# Mutating a helical minibinder against Haemophilus influenzae ProQ

The target is the RNA chaperone ProQ from Haemophilus influenzae. Its site spans a helical patch of basic and aromatic residues and a patch of strands and loops.

Target sequence: MQTEVQKLTNAKAIITYLAEKFPLCFVLEGEAKPLKIGLFQDLAEALQDDERVSKTQLRQALRQYTSNWRYLYGCREGAVRVDLQGNPAGVLDAEHVAHAAQQLAEAKARFAEKRAAAKKAQQKKHPRKPANKNLKKESKLSLSAVDFSQISVGSVVKVKAGDNAKKATVVEVLKDSARVELENGLIMNVAADRLFA

Starting 64-residue binder: SFIEEEIEYFSFMFYVAKEKGDKKGAEETFKEFIKYAQENGPYASAEDLESLINFYDKMKELLN

Co-folded model of the target and the binder:
């Protein structure tokens, strides 16, 4: 028997929801504050009538949030825990600070290994073509495919980013892509099928 | 996606440098991100491109 799928289907989505609901407690960017001891119970009570999440999902989301680099870094000496309303809820003890520092070091090492492995795999193959050309078929903007054989340095093109088109100027034409400069100054290589007129 | 994981990595490194007052470290992280975005654009979905562009804008703003 299949379990009914929740609207919030993964820990990342639930963490985003928690940051929207409790913005003084959960952060998505920058340094996070350590959480009140027993915060899970407070959270479960606050969201007991919310059909978008279950206690199991909340527990998993909280575990992922407190294992994140942002959180572990915030568990430094003298840090003050926060409750759901952002109020102070106790000072971290030295044992927790030491444990968090160890966890952060281990996480950095694992990511470095993962990154090195990905780099070696990339060196042995050509850039892959975009796998999802139909990620969004409907757009508020009417975009015409660019004739790639006609573009040159200085051509003005558009790059689809999410639901929007970003204006860019071609800096270099490559075989199946172009290097472009966006209006914000970012220079990036963009696959030909992401370029529009 | 792996691009999402890389953005999380760059976000962490950038914000840690800023919190420490390490302006040079923040600028180095920004440069590394720019190189990453440049090289990985052909592999990016439209949503990944949006995320890369938005994060570039965020770091540029915070460095000014």
């Amino acid at each position: 028997m299949q379990t009914e799928v929740q609207k919030l289907t993964n820990a990342k989505a639930i963490i985003t929801y928690l940051a929207e609901k409790f913005p003084l407690c959960f952060v998505l960017e920058g340094e996070a504050k350590p959480l009140k001891i027993g915060l899970f119970q407070d959270l479960a009570e606050a969201l007991q009538d919310d059909e978008r999440v279950s206690k199991t999902q909340l527990r998993q989301a909280l575990r992922q949030y407190t294992s994140n680099w942002r959180y572990l870094y915030g568990c430094r000496e003298g840090a003050v825990r926060v409750d759901l309303q952002g109020n102070p809820a106790g000072v971290l003890d030295a044992e927790h600070v030491a444990h968090a520092a160890q966890q952060l070091a281990e996480a950095k090492a694992r990511f470095a290994e993962k990154r090195a492995a990905a780099k070696k795999a990339q060196q042995k193959k050509h850039p892959r073509k975009p796998a999802n050309k139909n990620l969004k078929k409907e757009s508020k903007l009417s975009l015409s495919a660019v004739d790639f054989s006609q573009i040159s340095v200085g051509s003005v093109v558009k790059v689809k980013a999410g639901d929007n088109a970003k204006k860019a100027t071609v800096v270099e034409v490559l075989k199946d892509s172009a290097r472009v400069e966006l209006e914000n100054g970012l220079i990036m290589n963009v696959a030909a099928d992401r370029l529009f007129a | 996606s792996f691009i999402e994981e890389e953005i999380e990595y760059f976000s962490f490194m950038f914000y840690v440098a800023k919190e420490k007052g390490d302006k040079k470290g923040a600028e180095e992280t920004f440069k590394e991100f720019i190189k990453y975005a440049q090289e990985n654009g052909p592999y990016a979905s439209a949503e990944d491109l949006e995320s890369l562009i938005n994060f570039y804008d965020k770091m540029k703003e915070l460095l000014n």

Binder helix 1 lies against target Trp69, Tyr73, Phe111 and Arg115, while helices 2 and 3 meet the strand patch around target Ala161, Met188 and Asn189. All structures here are model-generated, and binding effects are predicted by scoring those interfaces, not measured.

## 1. p.Ser11Asp, p.Pro42Lys and p.Glu47Asp

This candidate, set against the starting design, is predicted to be a stronger binder. In helix 1, Ser11 has no stable partner, whereas Asp11 forms a salt bridge with target Arg70. In helix 2, Lys42 keeps proline's contact with target Asn189 and adds a backbone hydrogen bond, plausibly using the amide hydrogen that proline lacks. Either acid at binder position 47 only grazes target Gly162. No mutation can be credited alone, and all three enter the running best.

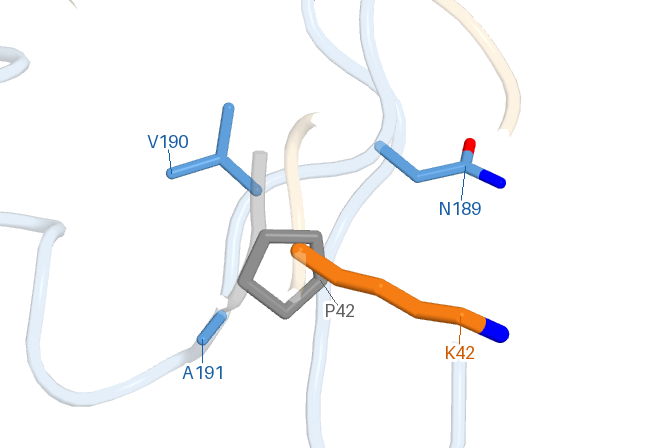
p.Pro42Lys, with the old side chain gray, the new one orange, and target Asn189, Val190 and Ala191 blue. These views use one predicted model apiece and draw its polar contacts as dashes; only those that persist from model to model count as bonds in the text.

## 2. p.Gln38Arg

This variant is expected to bind slightly more avidly than the running best. In helix 2, Arg38 keeps the backbone pairing with target Asn189, gives up another hydrogen bond to it, and rests against target Arg179. The longer side chain's reach may account for the small gain. The mutation is carried forward.

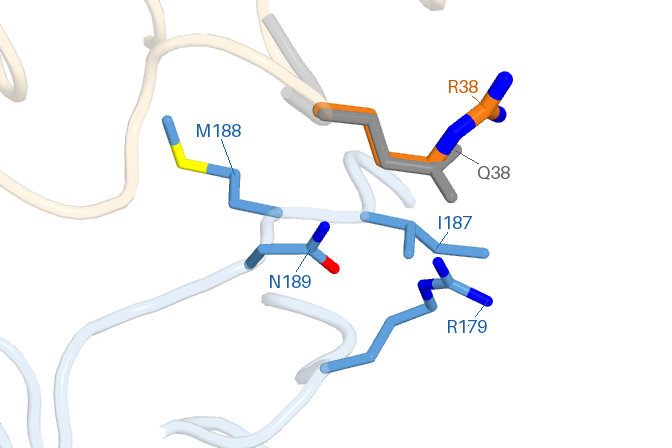
p.Gln38Arg beside target Arg179, Ile187, Met188 and Asn189.

## 3. p.Glu28Lys and p.Glu39Asp

Against the running best, this pair likely ties on predicted binding. Both lie in helix 2: position 28 has no lasting target contact with either charge, and position 39 shifts from brushing target Gln122 to brushing Asn189. Such marginal positions seem to matter little, and neither mutation is kept.

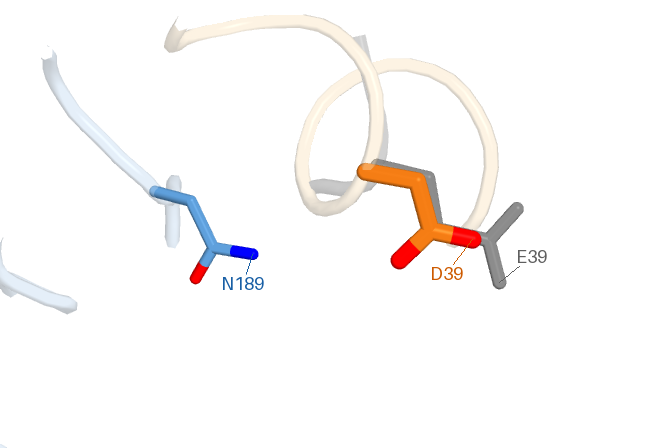
p.Glu39Asp near target Asn189.

## 4. p.Lys42Tyr, p.Asp57Ser and p.Lys58Tyr

These mutations are predicted to leave the binder less able to bind. Tyr42 retains its backbone bond and reaches target Lys129, Asp176 and Ser177. In helix 3, the smaller Ser57 still hydrogen-bonds to target Asn184 but no longer packs against it. Tyr58 replaces a salt bridge to target Glu29 with uncharged contacts at Glu29 and Gly30. The losses may outweigh the added surface, and the running best stands.

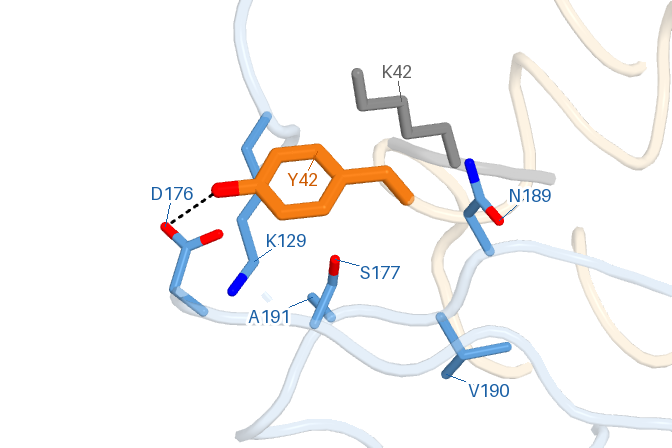
p.Lys42Tyr among target Lys129, Asp176, Ser177 and Asn189.

## 5. p.Tyr15Ala and p.Asp47Gln

This candidate, set against the running best, is a weaker binder in the model. Tyr15 in helix 1 covers target Gly30, Arg70 and Tyr73, while alanine scarcely reaches Tyr73. The salt bridges from binder Asp11 and Lys58 also disappear, suggesting that the ring supports its neighbours. Binder position 47 stays peripheral. Both mutations are dropped.

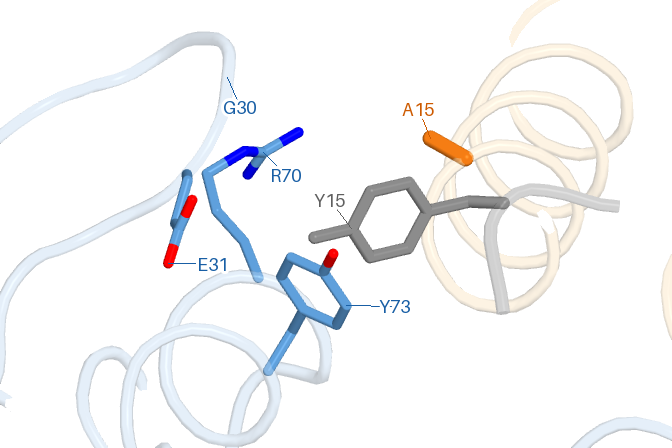
p.Tyr15Ala with target Gly30, Glu31, Arg70 and Tyr73.

## 6. p.Phe10Gln and p.Ala46Leu

This variant is expected to bind slightly less avidly than the running best. Binder position 10 skims target Arg115 either way. Early in helix 3, Leu46 keeps the backbone bond to target Gly162 but trades packing there for contact with Arg194. These contacts do not clearly explain the dip, and neither mutation stays.

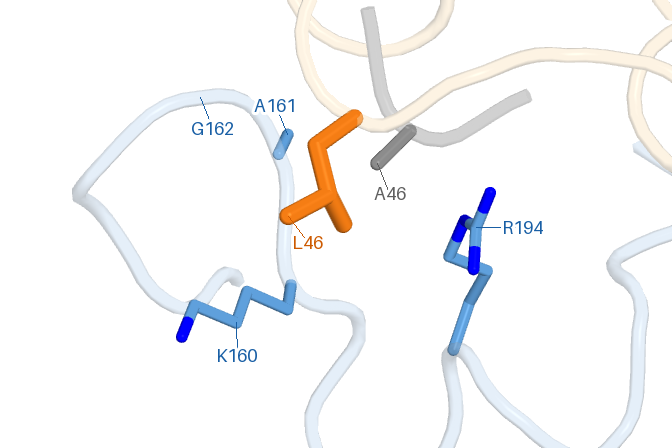
p.Ala46Leu beside target Lys160, Ala161, Gly162 and Arg194.

## 7. p.Arg38Gln, p.Lys42Pro and p.Asp47Glu

Against the running best, these reversions are predicted to lose on binding. Gln38 exchanges target Arg179 for Ile187 and Met188, and Glu47 gains a salt bridge to target Lys137. Pro42, however, loses the backbone bond to target Asn189 and the packing against Val190 and Ala191. That loss is a plausible cause, though not isolated. The running best is unchanged.

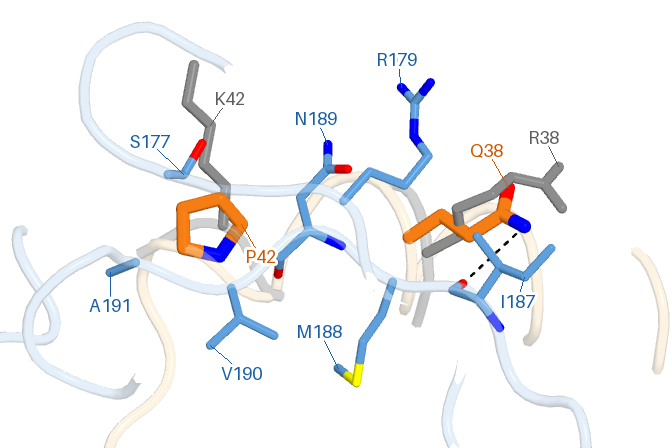
p.Arg38Gln and p.Lys42Pro with target Arg179 and Ile187 through Ala191.

## 8. p.Asp11Ser and p.Arg38Gln

This pair is expected to leave the binder less able to bind. Ser11 cannot form the salt bridge to target Arg70, and binder Tyr15 moves off Arg70 and Tyr73. Gln38 contacts target Ile187 instead of Arg179. This discarded variant differs from candidate 1 only at position 11, and position 38 alone has just a slight effect, so the result suggests that Asp11 matters.

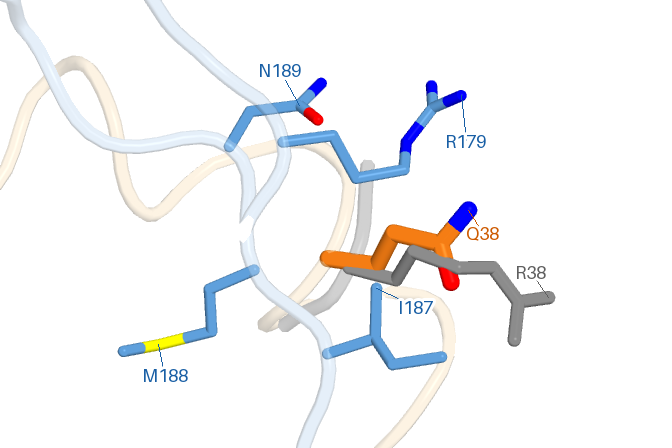
p.Arg38Gln near target Arg179, Ile187, Met188 and Asn189.

## 9. p.Glu6Met, p.Ser45Tyr and p.Glu50Ser

This candidate, set against the running best, is computed to be a roughly equivalent binder. In helix 1, Met6 packs against target Arg115 where glutamate makes a salt bridge. In the binder's loop, Tyr45 hydrogen-bonds to target Arg194, which serine hardly reaches. Ser50 in helix 3 keeps contact with target Ala161 but loses Gly162. Gains and losses may cancel, and nothing is adopted.

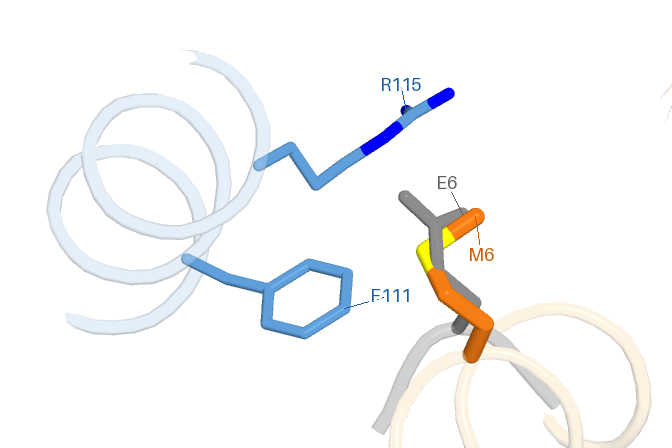
p.Glu6Met beside target Phe111 and Arg115.

## 10. p.Val16Tyr, p.Gly41Leu and p.Tyr43Ile

This variant is predicted to bind less avidly than the running best. Yet each new residue adds contacts: Tyr16 extends beyond target Tyr73 to Leu104, Leu41 meets target Gln122, and Ile43 pairs its backbone with target Asn189 and Ala191. Binder Glu6 and Tyr9 lose some existing interactions, so the changes may shift how helix 1 sits. All three are set aside.

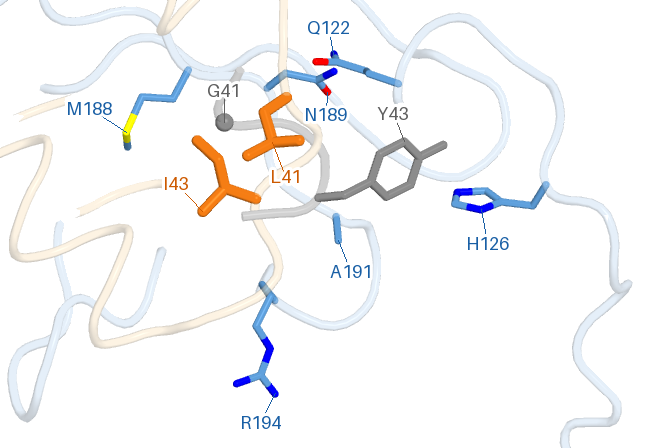
p.Tyr43Ile and p.Gly41Leu among target Gln122, Met188, Asn189 and Ala191.

## 11. p.Lys58Tyr

Against the running best, p.Lys58Tyr loses on computed binding. Tyrosine removes a like-charge approach to target Arg70, but replaces the salt bridge to target Glu29 with packing alone. Helix 1 contacts also rearrange, with binder Tyr9 leaving target Trp69, so the cost may go beyond the lost charge pair. Lys58 stays.

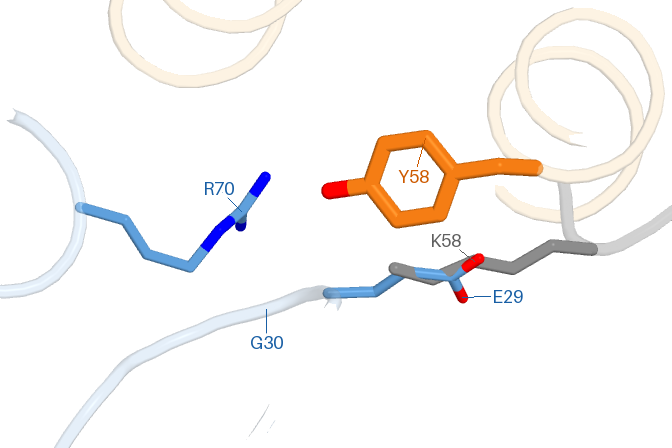
p.Lys58Tyr with target Glu29, Gly30 and Arg70.

## 12. p.Ala37Asp, p.Gly41Tyr and p.Leu49Met

These mutations are predicted to leave the binder less able to bind. Asp37 and Tyr41 remain at the fringe of the interface, and Met49 adds target Val159 to leucine's contacts. Binder Arg38 loses its backbone pairing with target Asn189. Extra bulk in helix 2, or a charge near the hydrophobic target Leu186 and Met188, may be responsible. None is retained.

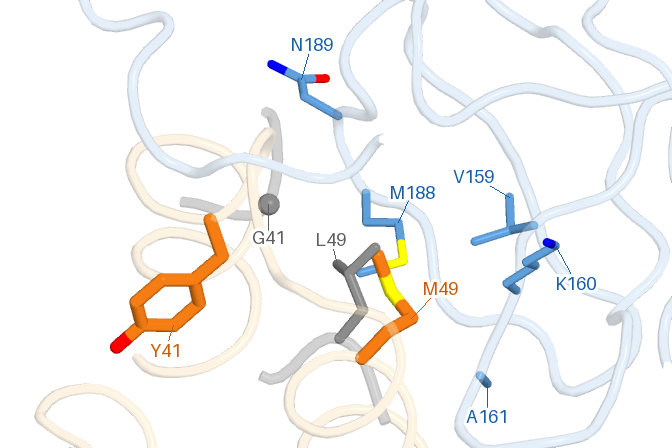
p.Leu49Met and p.Gly41Tyr near target Val159, Ala161, Met188 and Asn189.

## 13. p.Phe2Tyr, p.Lys42Tyr and p.Lys58Tyr

This candidate, set against the running best, is modelled as a weaker binder. Phe2 in helix 1 contacts target Phe111, Lys114, Arg115 and Ala118, while the more polar Tyr2 keeps only Ala118. Tyr42 preserves its backbone pairing, and Tyr58 again loses the salt bridge to target Glu29. Since p.Lys58Tyr is unfavorable alone, the other two need not be at fault. The running best holds.

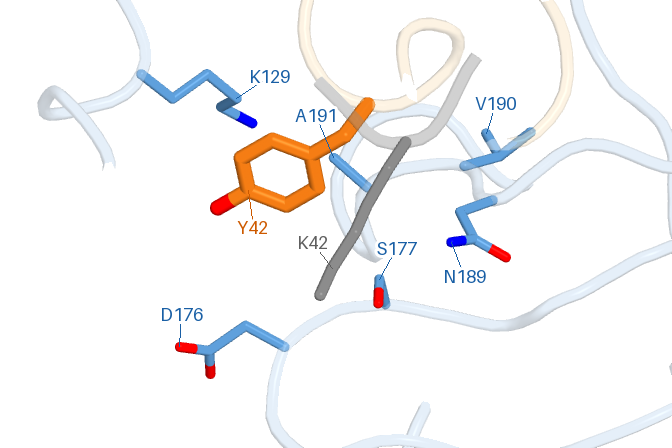
p.Lys42Tyr beside target Lys129, Ser177, Asn189 and Ala191.

## 14. p.Glu6Ile and p.Lys58Tyr

This variant is expected to bind about as well as the running best. Ile6 gives up a salt bridge but lays a hydrophobic side chain against target Phe111 and Arg115. Tyr58 lacks lysine's charge pair, though here it hydrogen-bonds to target Arg70. Comparison with candidate 11 suggests that Ile6 offsets the tyrosine's cost, directly or by shifting the pose. The pair is not carried forward.

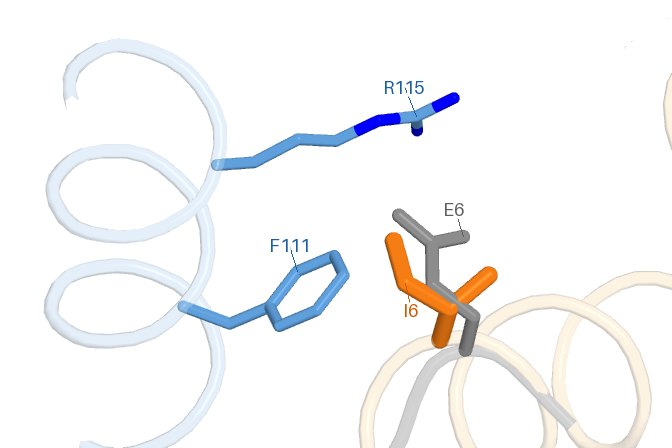
p.Glu6Ile with target Phe111 and Arg115.

## 15. p.Met13Leu and p.Arg38Met

Against the running best, this pair likely ties on modelled binding. Binder position 13 has no persistent target contact either way. Met38 keeps the contact with target Arg179 and the pairing with Asn189, and also meets Ile187, so a positive charge seems unnecessary here. The running best remains.

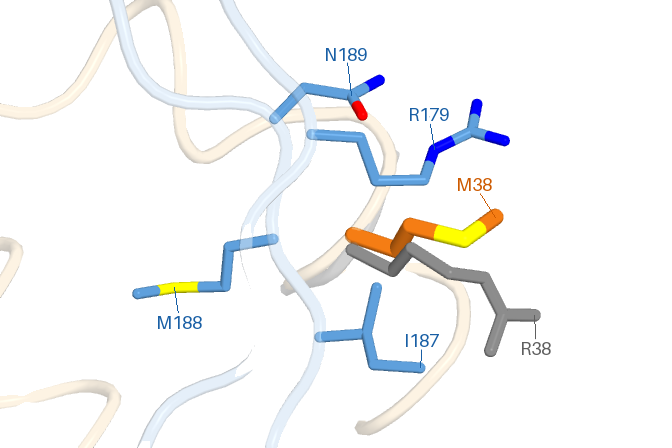
p.Arg38Met among target Arg179, Ile187, Met188 and Asn189.

## 16. p.Arg38Gln and p.Asp48Glu

This pair is expected to leave the binder slightly better able to bind. Gln38 trades target Arg179 for Ile187 and regains its additional hydrogen bond to Asn189. Position 48 in helix 3 has no stable target partner with either acid. Only Glu48 separates this variant from candidate 1, which points to a benefit that its contacts do not explain. Both mutations are kept.

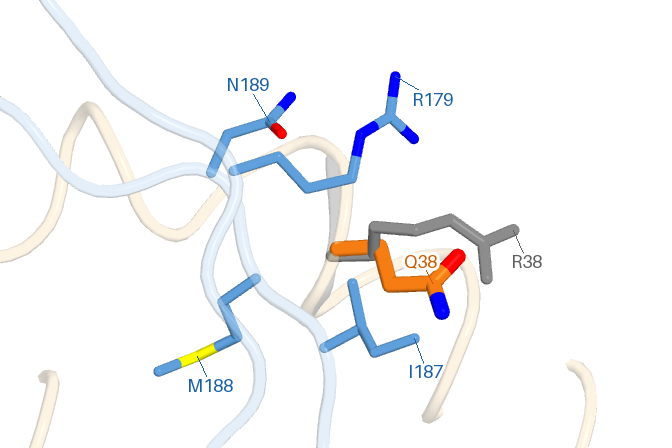
p.Arg38Gln beside target Arg179, Ile187, Met188 and Asn189.

## The resulting design

Candidate 16 is the overall best, with far better predicted binding than the start and a confidently modelled interface. Its net mutations are p.Ser11Asp, p.Pro42Lys, p.Glu47Asp and p.Asp48Glu.

Final sequence: SFIEEEIEYFDFMFYVAKEKGDKKGAEETFKEFIKYAQENGKYASADELESLINFYDKMKELLN

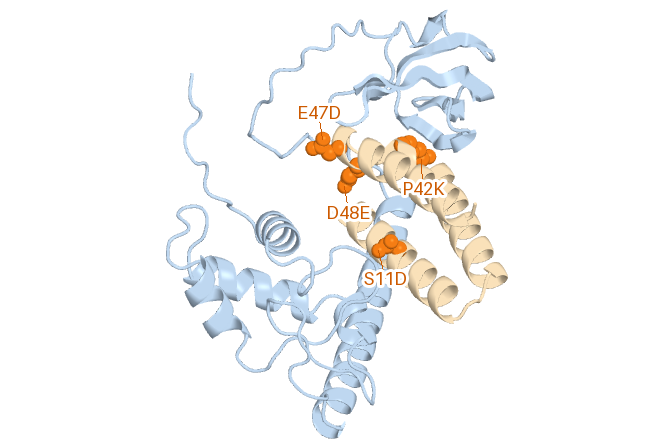
The final complex, with the target pale blue, the binder pale orange and side chains that differ from the start as orange spheres.

## What ProQ wants from a binder

At the helical patch, the predictions favor aromatic rings flanked by complementary charges. Binder Tyr9, Phe12 and Tyr15 together cover target Trp69, Arg70, Tyr73 and Phe111. Binder Asp11 pairs with target Arg70, and binder Lys58 with target Glu29. Position 6 appears to accept an acidic or a hydrophobic side chain.

At the strand patch, they favor backbone hydrogen bonds from binder positions 38 and 42 to target Asn189, and from position 46 to target Gly162. Position 38 tolerates glutamine, arginine or methionine, all long and flexible. Binder Leu49, Leu52 and Ile53 supply hydrophobic packing around target Met188.

The predictions disfavor tyrosine at binder position 58 on its own. Less certainly, because the mutations come in groups, they disfavor proline at 42, serine at 11, alanine at 15 and bulky residues at 41. Added contacts are not expected to help when they displace the ones already holding the binder in place.